The target is a sterol carrier protein domain-containing protein from Fictibacillus, possibly just one domain of it: MARIVDVEGFLKQYPFKAIESPISISVTDEKAEWNNRTYSISQNEIVSKPASEKGMLSMDVQTLTAVLLGSQKPAFLHECGRISGKKEDVLQFEQCITKLPAAFIDFF

The starting design is an antibody Fv: VH: EVQLVESGGGLVQPGGSLKLSCAASGFTFSDNAVHWVRQASGKGLEWVGRILSWRLGYATAYAASMRGRLTISRDDSKNTAFLQMNSLKSDDTAMYYCVISLGWTRRQWGQGTLVTVSS VL: DIVMTQSPLSLSVTPGEPASISCRSSQSLLLDEEYNFLEWYLQKPGQSPQPLIYLASNRASGVPDRFSGSGSGTDFTLKIIRVEAEDAGTYYCMQSWQLPYTFGQGTRLEIK

Co-folded model of the target and the binder:
Amino acid sequence: MARIVDVEGFLKQYPFKAIESPISISVTDEKAEWNNRTYSISQNEIVSKPASEKGMLSMDVQTLTAVLLGSQKPAFLHECGRISGKKEDVLQFEQCITKLPAAFIDFF
Amino acid sequence: EVQLVESGGGLVQPGGSLKLSCAASGFTFSDNAVHWVRQASGKGLEWVGRILSWRLGYATAYAASMRGRLTISRDDSKNTAFLQMNSLKSDDTAMYYCVISLGWTRRQWGQGTLVTVSS
Amino acid sequence: DIVMTQSPLSLSVTPGEPASISCRSSQSLLLDEEYNFLEWYLQKPGQSPQPLIYLASNRASGVPDRFSGSGSGTDFTLKIIRVEAEDAGTYYCMQSWQLPYTFGQGTRLEIK
Repeated sequence: MARIVDVEGFLKQYPFKAIESPISISVTDEKAEWNNRTYSISQNEIVSKPASEKGMLSMDVQTLTAVLLGSQKPAFLHECGRISGKKEDVLQFEQCITKLPAAFIDFF
Repeated sequence: EVQLVESGGGLVQPGGSLKLSCAASGFTFSDNAVHWVRQASGKGLEWVGRILSWRLGYATAYAASMRGRLTISRDDSKNTAFLQMNSLKSDDTAMYYCVISLGWTRRQWGQGTLVTVSS
Repeated sequence: DIVMTQSPLSLSVTPGEPASISCRSSQSLLLDEEYNFLEWYLQKPGQSPQPLIYLASNRASGVPDRFSGSGSGTDFTLKIIRVEAEDAGTYYCMQSWQLPYTFGQGTRLEIK
């Protein structure tokens, strides 16, 4: 199973669909402490902030990996308790997720 | 001057094991996924498996026909990927290629190493 | 698995004449109405495959402009406007949309 080792680096390379307004995500990672941060995602910029600055959404790194690699939809993960946050913010996040063909993942 | 050189092929009996190597030079090996593709004599090309870069935790994937019999690994400090093959069958006889994606525009293939599985 | 089907499987062409090879996938390879994850390769006798076309229509580095790729979704074509002797070999399409990566059966091009 794939696992993002460097969340900030991955997000900077990820081809988000159009982002209407910034999305902030608090990520937890039990193995890689450097990933325990809040990430602000805008059209042209990824900003890493301290974990104490709570984002609109919260999820562990495994959940974020499943979303970004297209294994699971944010709405589904929210319904089963894997993503915390307002449903409207989850749907906003879902609209920004692109499908990554296998070839695209080869050079991450 | 990107280069990939496979080695470790040879003659092996059915049920045997073999470890192939793919040695890379001329680029930053650790940034790239490594794929293995095989071709039986006079036949088409078959994807066998791949290992992702460190950024995705070296995640592996394998063709269904090979699942359970292969292990793909890599040592980024040596710029080398490996294909461990076990429980080899006669229909595993093929030329084995390593293939590396260098961005959108380029896939680099090695010259291949021949594996022959015969009694 | 995505099945890739090439036609014809064999082709004999007089030097200077055009050649056309078709590749069809069992499902769409199109991303965002823009990018098709289909590649073309040439394998000359005794050699490893060499890239010709990436993303359905872009020539790989060093590939002559007599080669062109076209198509979208499930139907793709490789064209050679004037075949040369060095073009002999087997042509493969490959989809890189999902694992396992799968290849067409190959099209053997012979020069008359």

The site joins the target's N-terminal stretch to its C-terminal end. Heavy CDR-H2 lies along the former and reaches target Ile105 and Phe108, while the light loops cover target Lys99 to Ala103. Target Asp106 meets heavy His35, heavy Arg107 and light Tyr101. Numbering runs sequentially along each chain. All structures and outcomes here are computed, not measured.

## Mutant 1: heavy 52, light 96

With heavy Leu52Asn and light Ser96Ile, the mutant is predicted to bind far more weakly than the start. Leu52 rests against target Ile105, and Ser96 forms a backbone hydrogen bond with target Ala103. The mutant has no reliable pose. A polar amide may suit Ile105 poorly, but the substitutions cannot be separated.

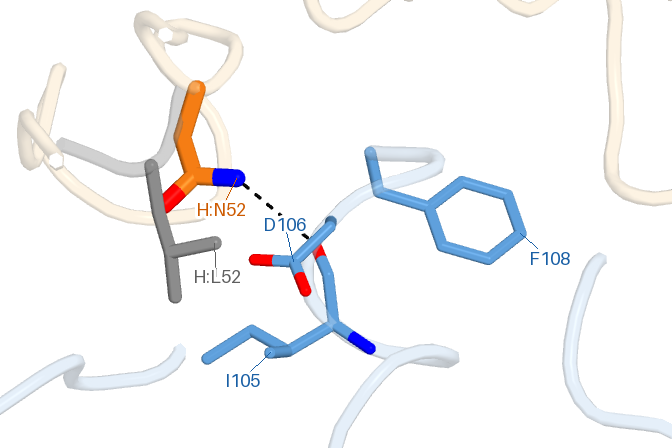
Heavy Leu52Asn near target Ile105, Asp106 and Phe108, with the old side chain gray, the new one orange and target residues blue. Dashes in these pictures mark polar contacts in a single prediction; the text goes by what most predictions agree on, which may be fewer bonds.

## Mutant 2: heavy 103

I read heavy Gly103Lys as making little difference to predicted binding. Either residue only grazes target Phe107, suggesting room for a long side chain. Heavy Arg55 gains a hydrogen bond to the target Phe108 backbone, while heavy Trp104 loses target Phe104. The start remains the working design.

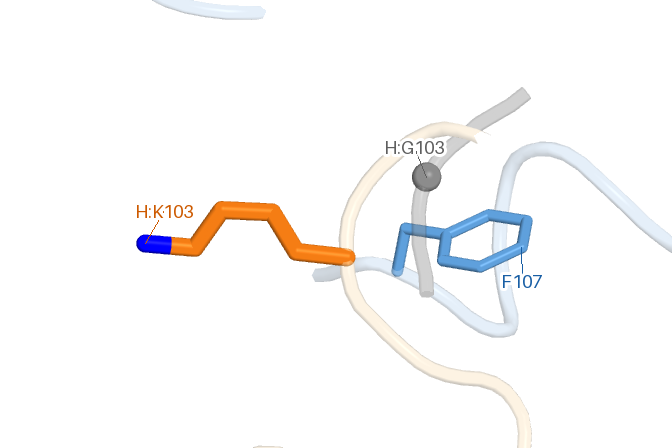
Heavy Gly103Lys beside target Phe107.

## Mutant 3: light 96

Light Ser96Glu seems not to matter for modelled binding. Glutamate keeps the backbone hydrogen bond to target Ala103 and adds some packing there. A main-chain bond can survive a change of side chain, which may explain the tolerance. Serine stays.

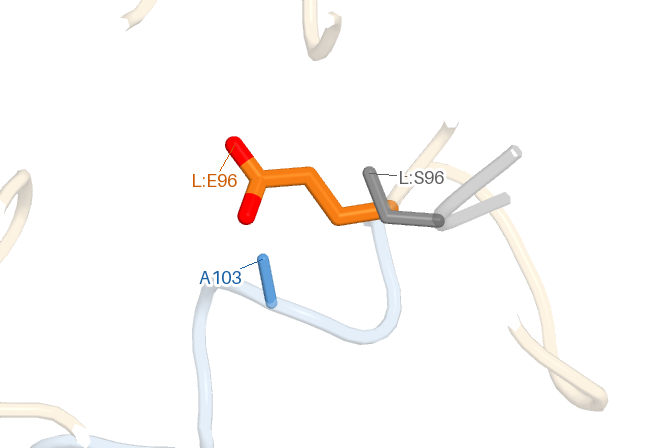
Light Ser96Glu beside target Ala103.

## Mutant 4: heavy 52 and 103, light 97

Once heavy Leu52Thr, heavy Gly103Leu and light Trp97Arg are introduced, the predicted interaction weakens sharply. No dependable pose emerges. Threonine offers target Ile105 less nonpolar surface, and arginine replaces a ring that lies against target Lys99 and Pro101. Either could be costly, and Leu103 is not cleared.

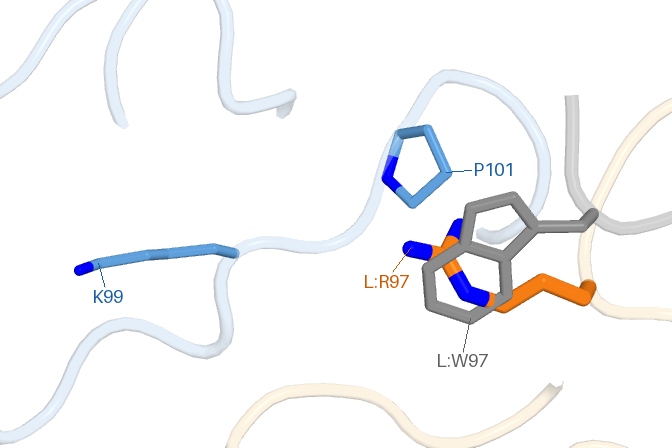
Light Trp97Arg near target Lys99 and Pro101.

## Mutant 5: heavy 52 and 103

Combining heavy Leu52Tyr and Gly103Lys gives tighter predicted binding. Tyrosine keeps the contact with target Ile105, lysine still skims target Phe107, and heavy Ser53 loses its hydrogen bond to target Phe108. Since Lys103 alone was neutral, tyrosine is the likelier cause, perhaps because its ring covers Ile105 better. Both enter the working design.

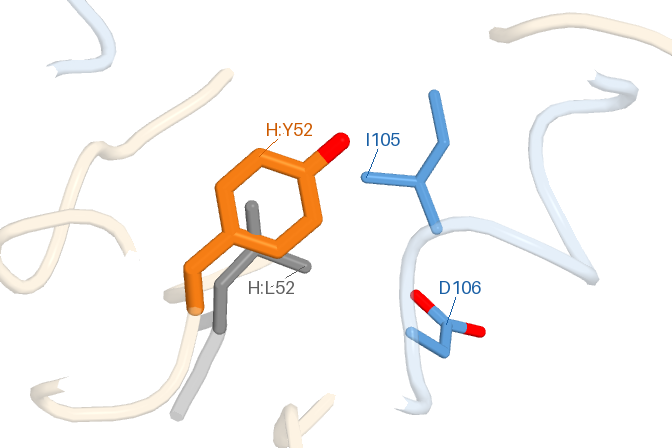
Heavy Leu52Tyr near target Ile105 and Asp106.

## Mutant 6: heavy 32 and 104, light 101

Together, heavy Asn32Gln, heavy Trp104Phe and light Tyr101Ile amount to a large loss in predicted binding. Gln32 stays peripheral, and heavy Phe104 adds target Ala103 to the tryptophan's partners, target Phe104 and Phe107. Ile101, however, gives up tyrosine's hydrogen bonds to target Asp106 and the Ala103 backbone, and hardly reaches target Ala102. That is my main suspect, and new CDR-H2 contacts do not compensate.

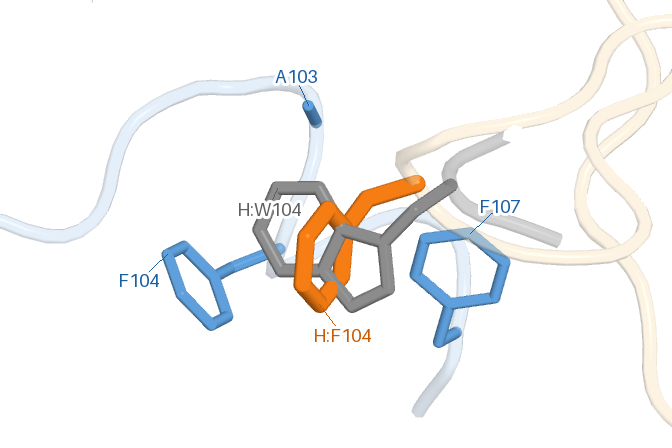
Heavy Trp104Phe among target Ala103, Phe104 and Phe107.

## Mutant 7: heavy 101 and 104, light 31

Heavy Ser101Pro, heavy Trp104Pro and light Leu31Phe appear to help modelled binding. Heavy Pro101 trades a hydrogen bond to target Asp106 for packing against it, and heavy Pro104 keeps target Phe107 but releases Phe104. Light Phe31 spans target Thr98 as well as Pro101. The gain comes despite losing the salt bridge from heavy Arg107 to target Asp106. The prolines may stiffen CDR-H3, or the new ring may fit better. All three are carried forward.

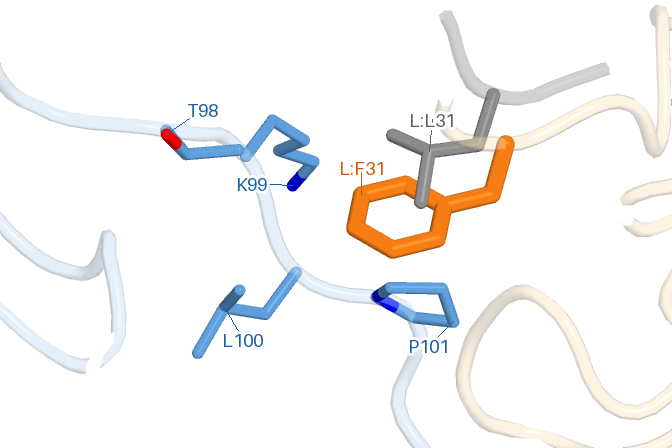
Light Leu31Phe beside target Thr98, Lys99, Leu100 and Pro101.

## Mutant 8: heavy 57

With heavy Gly57Ala in place, the predicted interaction strengthens. Alanine sits against target Arg3, while the backbone hydrogen bonds from heavy 56 and 57 to that residue disappear. The methyl may improve the fit or restrain the loop, though the contacts alone do not explain the gain. Ala57 joins the working design.

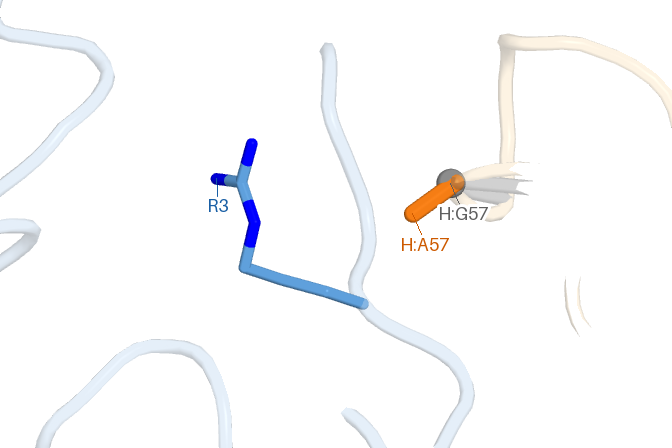
Heavy Gly57Ala beside target Arg3.

## Mutant 9: heavy 103, light 97

Against the working design, heavy Lys103Arg with light Trp97Arg is predicted to bind more weakly. Heavy 103 remains marginal. Light Arg97 keeps target Pro101 and the backbone bond to Ala102, but exchanges packing against target Lys99 and Leu100 for a hydrogen bond to the Lys99 backbone. This stretch probably prefers tryptophan's broad face.

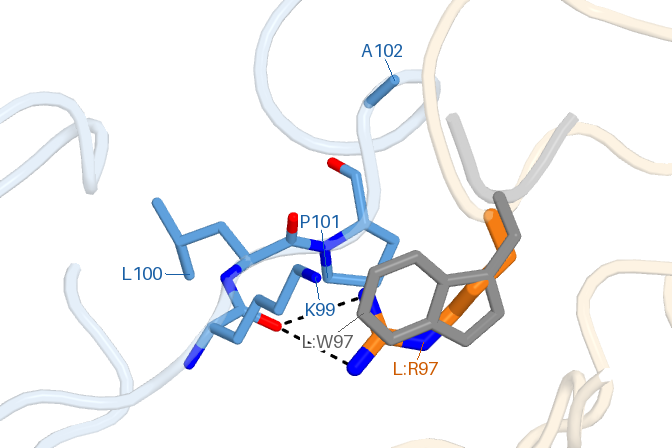
Light Trp97Arg along target Lys99, Leu100, Pro101 and Ala102.

## Mutant 10: heavy 52, light 31

Heavy Tyr52Ile with light Phe31Ile is, by prediction, a major loss for binding. Ile52 still meets target Ile105, but Ile31 makes no lasting contact where phenylalanine covered target Thr98 and Pro101. The branched side chain may lack the reach, although losing Tyr52 could also contribute.

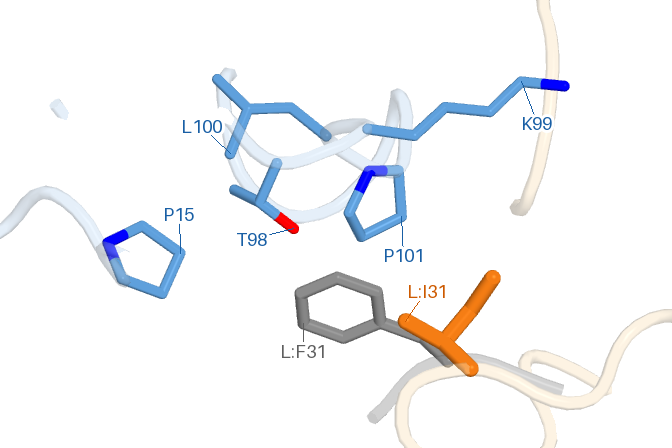
Light Phe31Ile near target Pro15 and Thr98 to Pro101.

## Mutant 11: light 101

Light Tyr101Val seems to hurt computed binding severely. Tyrosine lies against target Ala103 and hydrogen-bonds to its backbone and to target Asp106. Valine is short and has no hydroxyl, and the complex no longer settles into a credible pose. This lone substitution supports the suspicion raised by mutant 6.

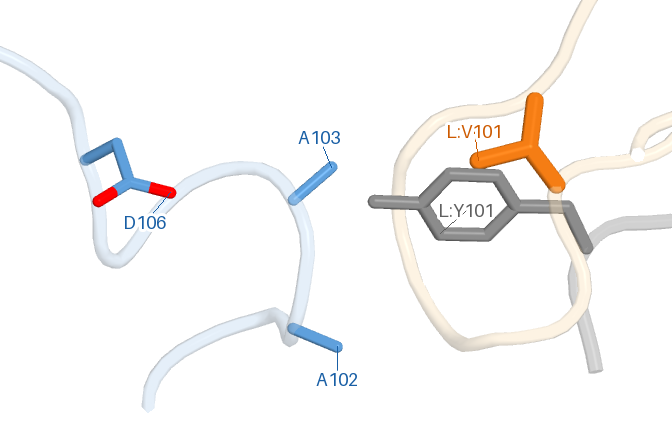
Light Tyr101Val near target Ala102, Ala103 and Asp106.

## Mutant 12: heavy 56, light 101

When heavy Leu56Ala accompanies light Tyr101Val, the modelled interaction weakens greatly. Alanine shortens the side chain that touches target Ile4, and again no pose is trustworthy. Val101 does this alone, so the mutant says little about heavy 56.

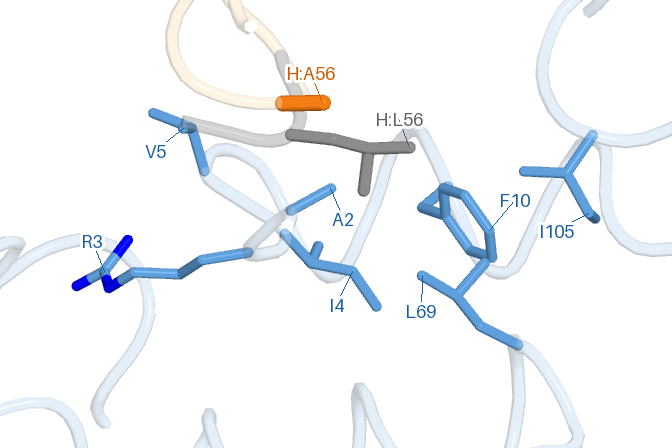
Heavy Leu56Ala near target Ala2 to Val5, Phe10, Leu69 and Ile105.

## Mutant 13: heavy 56 and 104, light 97

The mutant carrying heavy Leu56Phe, heavy Pro104Arg and light Trp97Phe is expected to bind much more weakly. Phe56 reaches beyond target Ile4 to Phe10, Leu69 and Ile105, Arg104 keeps target Phe107, and the heavy Arg107 salt bridge returns. But Phe97 loses target Lys99 and Leu100, and heavy Ala33, Arg55 and Pro101 shed contacts around the target's C-terminus. Filling the hydrophobic patch may displace neighboring loops, though no substitution is isolated.

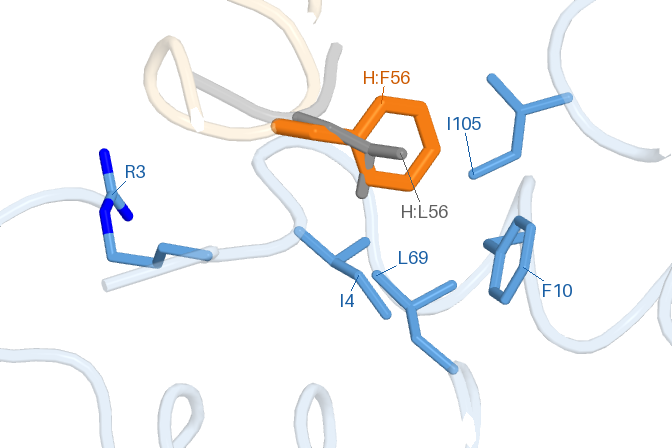
Heavy Leu56Phe among target Arg3, Ile4, Phe10, Leu69 and Ile105.

## Mutant 14: heavy 33, light 37

I take heavy Ala33Lys with light Phe37Met as a steep loss in predicted binding. The pose becomes uncertain. Ala33 sits close against target Asp106, where lysine may be too large despite its complementary charge. Methionine also removes the ring that covers target Pro101, Ala103 and Phe104.

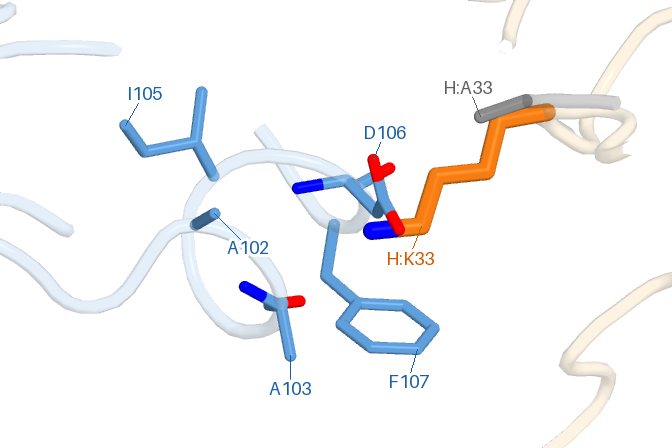
Heavy Ala33Lys, laid onto the earlier design's pose, near target Ala102, Ala103, Ile105, Asp106 and Phe107.

## Mutant 15: heavy 33

Heavy Ala33Ser appears neutral for predicted binding. Serine preserves the packing against target Asp106 and adds a hydrogen bond, whose benefit may be offset by the cost of burying a hydroxyl. Alanine stays.

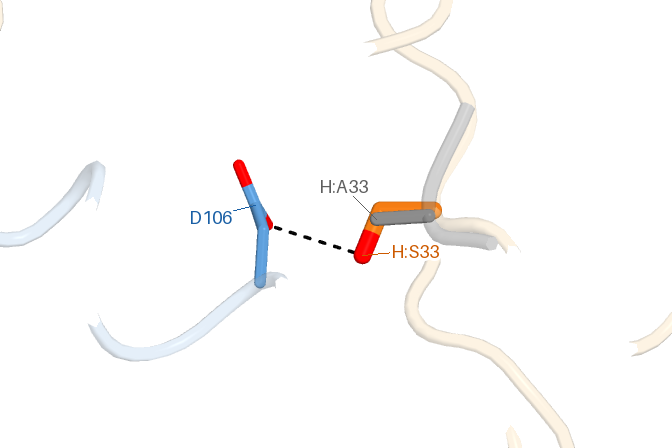
Heavy Ala33Ser beside target Asp106.

## Mutant 16: heavy 56, light 37 and 99

After heavy Leu56Tyr, light Phe37Tyr and light Leu99Ile, the computed interaction weakens. Tyr56 adds target Phe10, Ile105 and Phe108, but Tyr37 loses target Phe104 and Ile99 only brushes target Ala102. Heavy Ala33 also slips off target Asp106. These losses may outweigh the wider hydrophobic contact.

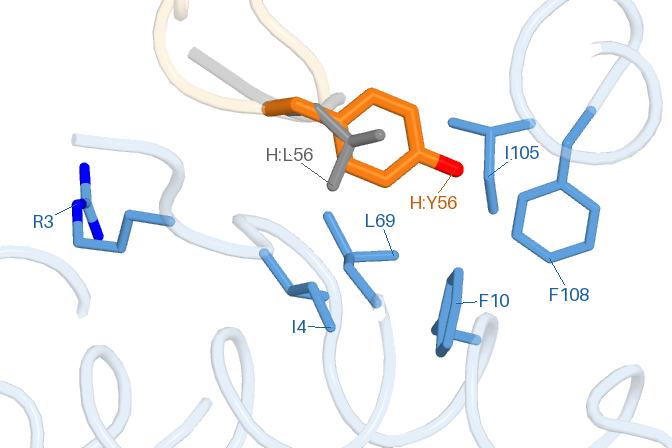
Heavy Leu56Tyr among target Arg3, Ile4, Phe10, Leu69, Ile105 and Phe108.

## Mutant 17: heavy 52 and 56, light 37

With heavy Tyr52Leu, heavy Leu56Phe and light Phe37Trp, predicted binding is weaker than in the working design. Leu52 keeps target Ile105, Phe56 adds target Phe10, Ile105 and Phe108, and Trp37 swaps target Phe104 for Phe107. Heavy Ala33 again loses target Asp106. Undoing Tyr52 may account for some of the decline, as may the larger rings.

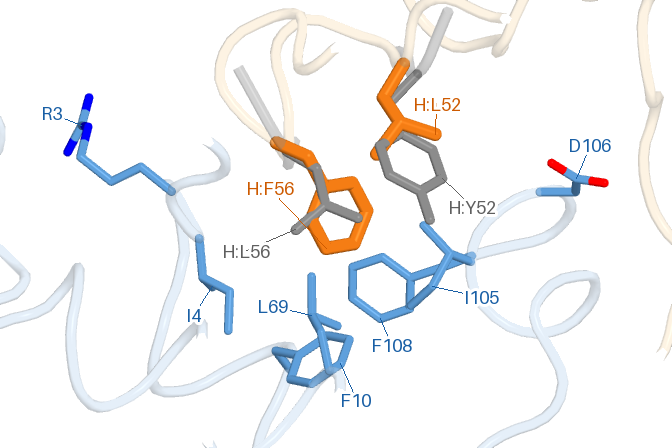
Heavy Leu56Phe and Tyr52Leu near target Arg3, Ile4, Phe10, Leu69, Ile105, Asp106 and Phe108.

## The resulting design

The best design is mutant 8, which carries heavy Leu52Tyr, Gly57Ala, Ser101Pro, Gly103Lys and Trp104Pro, plus light Leu31Phe. It has a confidently modelled interface and is predicted to bind far better than the start.

Its sequence is: VH: EVQLVESGGGLVQPGGSLKLSCAASGFTFSDNAVHWVRQASGKGLEWVGRIYSWRLAYATAYAASMRGRLTISRDDSKNTAFLQMNSLKSDDTAMYYCVIPLKPTRRQWGQGTLVTVSS VL: DIVMTQSPLSLSVTPGEPASISCRSSQSLLFDEEYNFLEWYLQKPGQSPQPLIYLASNRASGVPDRFSGSGSGTDFTLKIIRVEAEDAGTYYCMQSWQLPYTFGQGTRLEIK

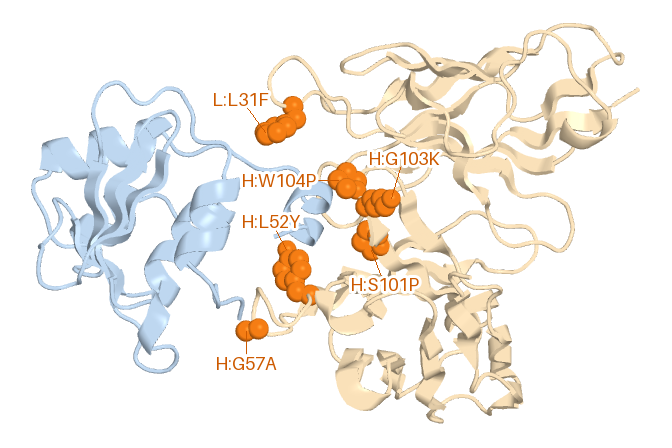
The whole final complex, with the target pale blue, the binder pale orange and side chains that differ from the start as orange spheres.

## What this target wants

The predictions most clearly favor tyrosine at light 101, bonding to target Asp106 and the Ala103 backbone. Around Asp106 they keep heavy His35 and accept a small residue, alanine or serine, at heavy 33. The heavy Arg107 salt bridge appears dispensable.

They also favor aromatic faces at light 31, 37 and 97 (phenylalanine, phenylalanine and tryptophan) over target Thr98 to Phe104, and tyrosine at heavy 52 against target Ile105, though this evidence comes from combined substitutions. Alanine is preferred to glycine at heavy 57, beside target Arg3. Prolines at heavy 101 and 104 belong to a favorable combination near target Phe107. Heavy 103 tolerates lysine, and light 96 tolerates glutamate.

The predictions argue against aliphatic replacements for light Tyr101 and, less directly, against a long side chain at heavy 33 or giving up light Trp97. Rings at heavy 56 touch more of the target, yet every mutant carrying one is predicted to bind worse, so leucine is the safer choice there.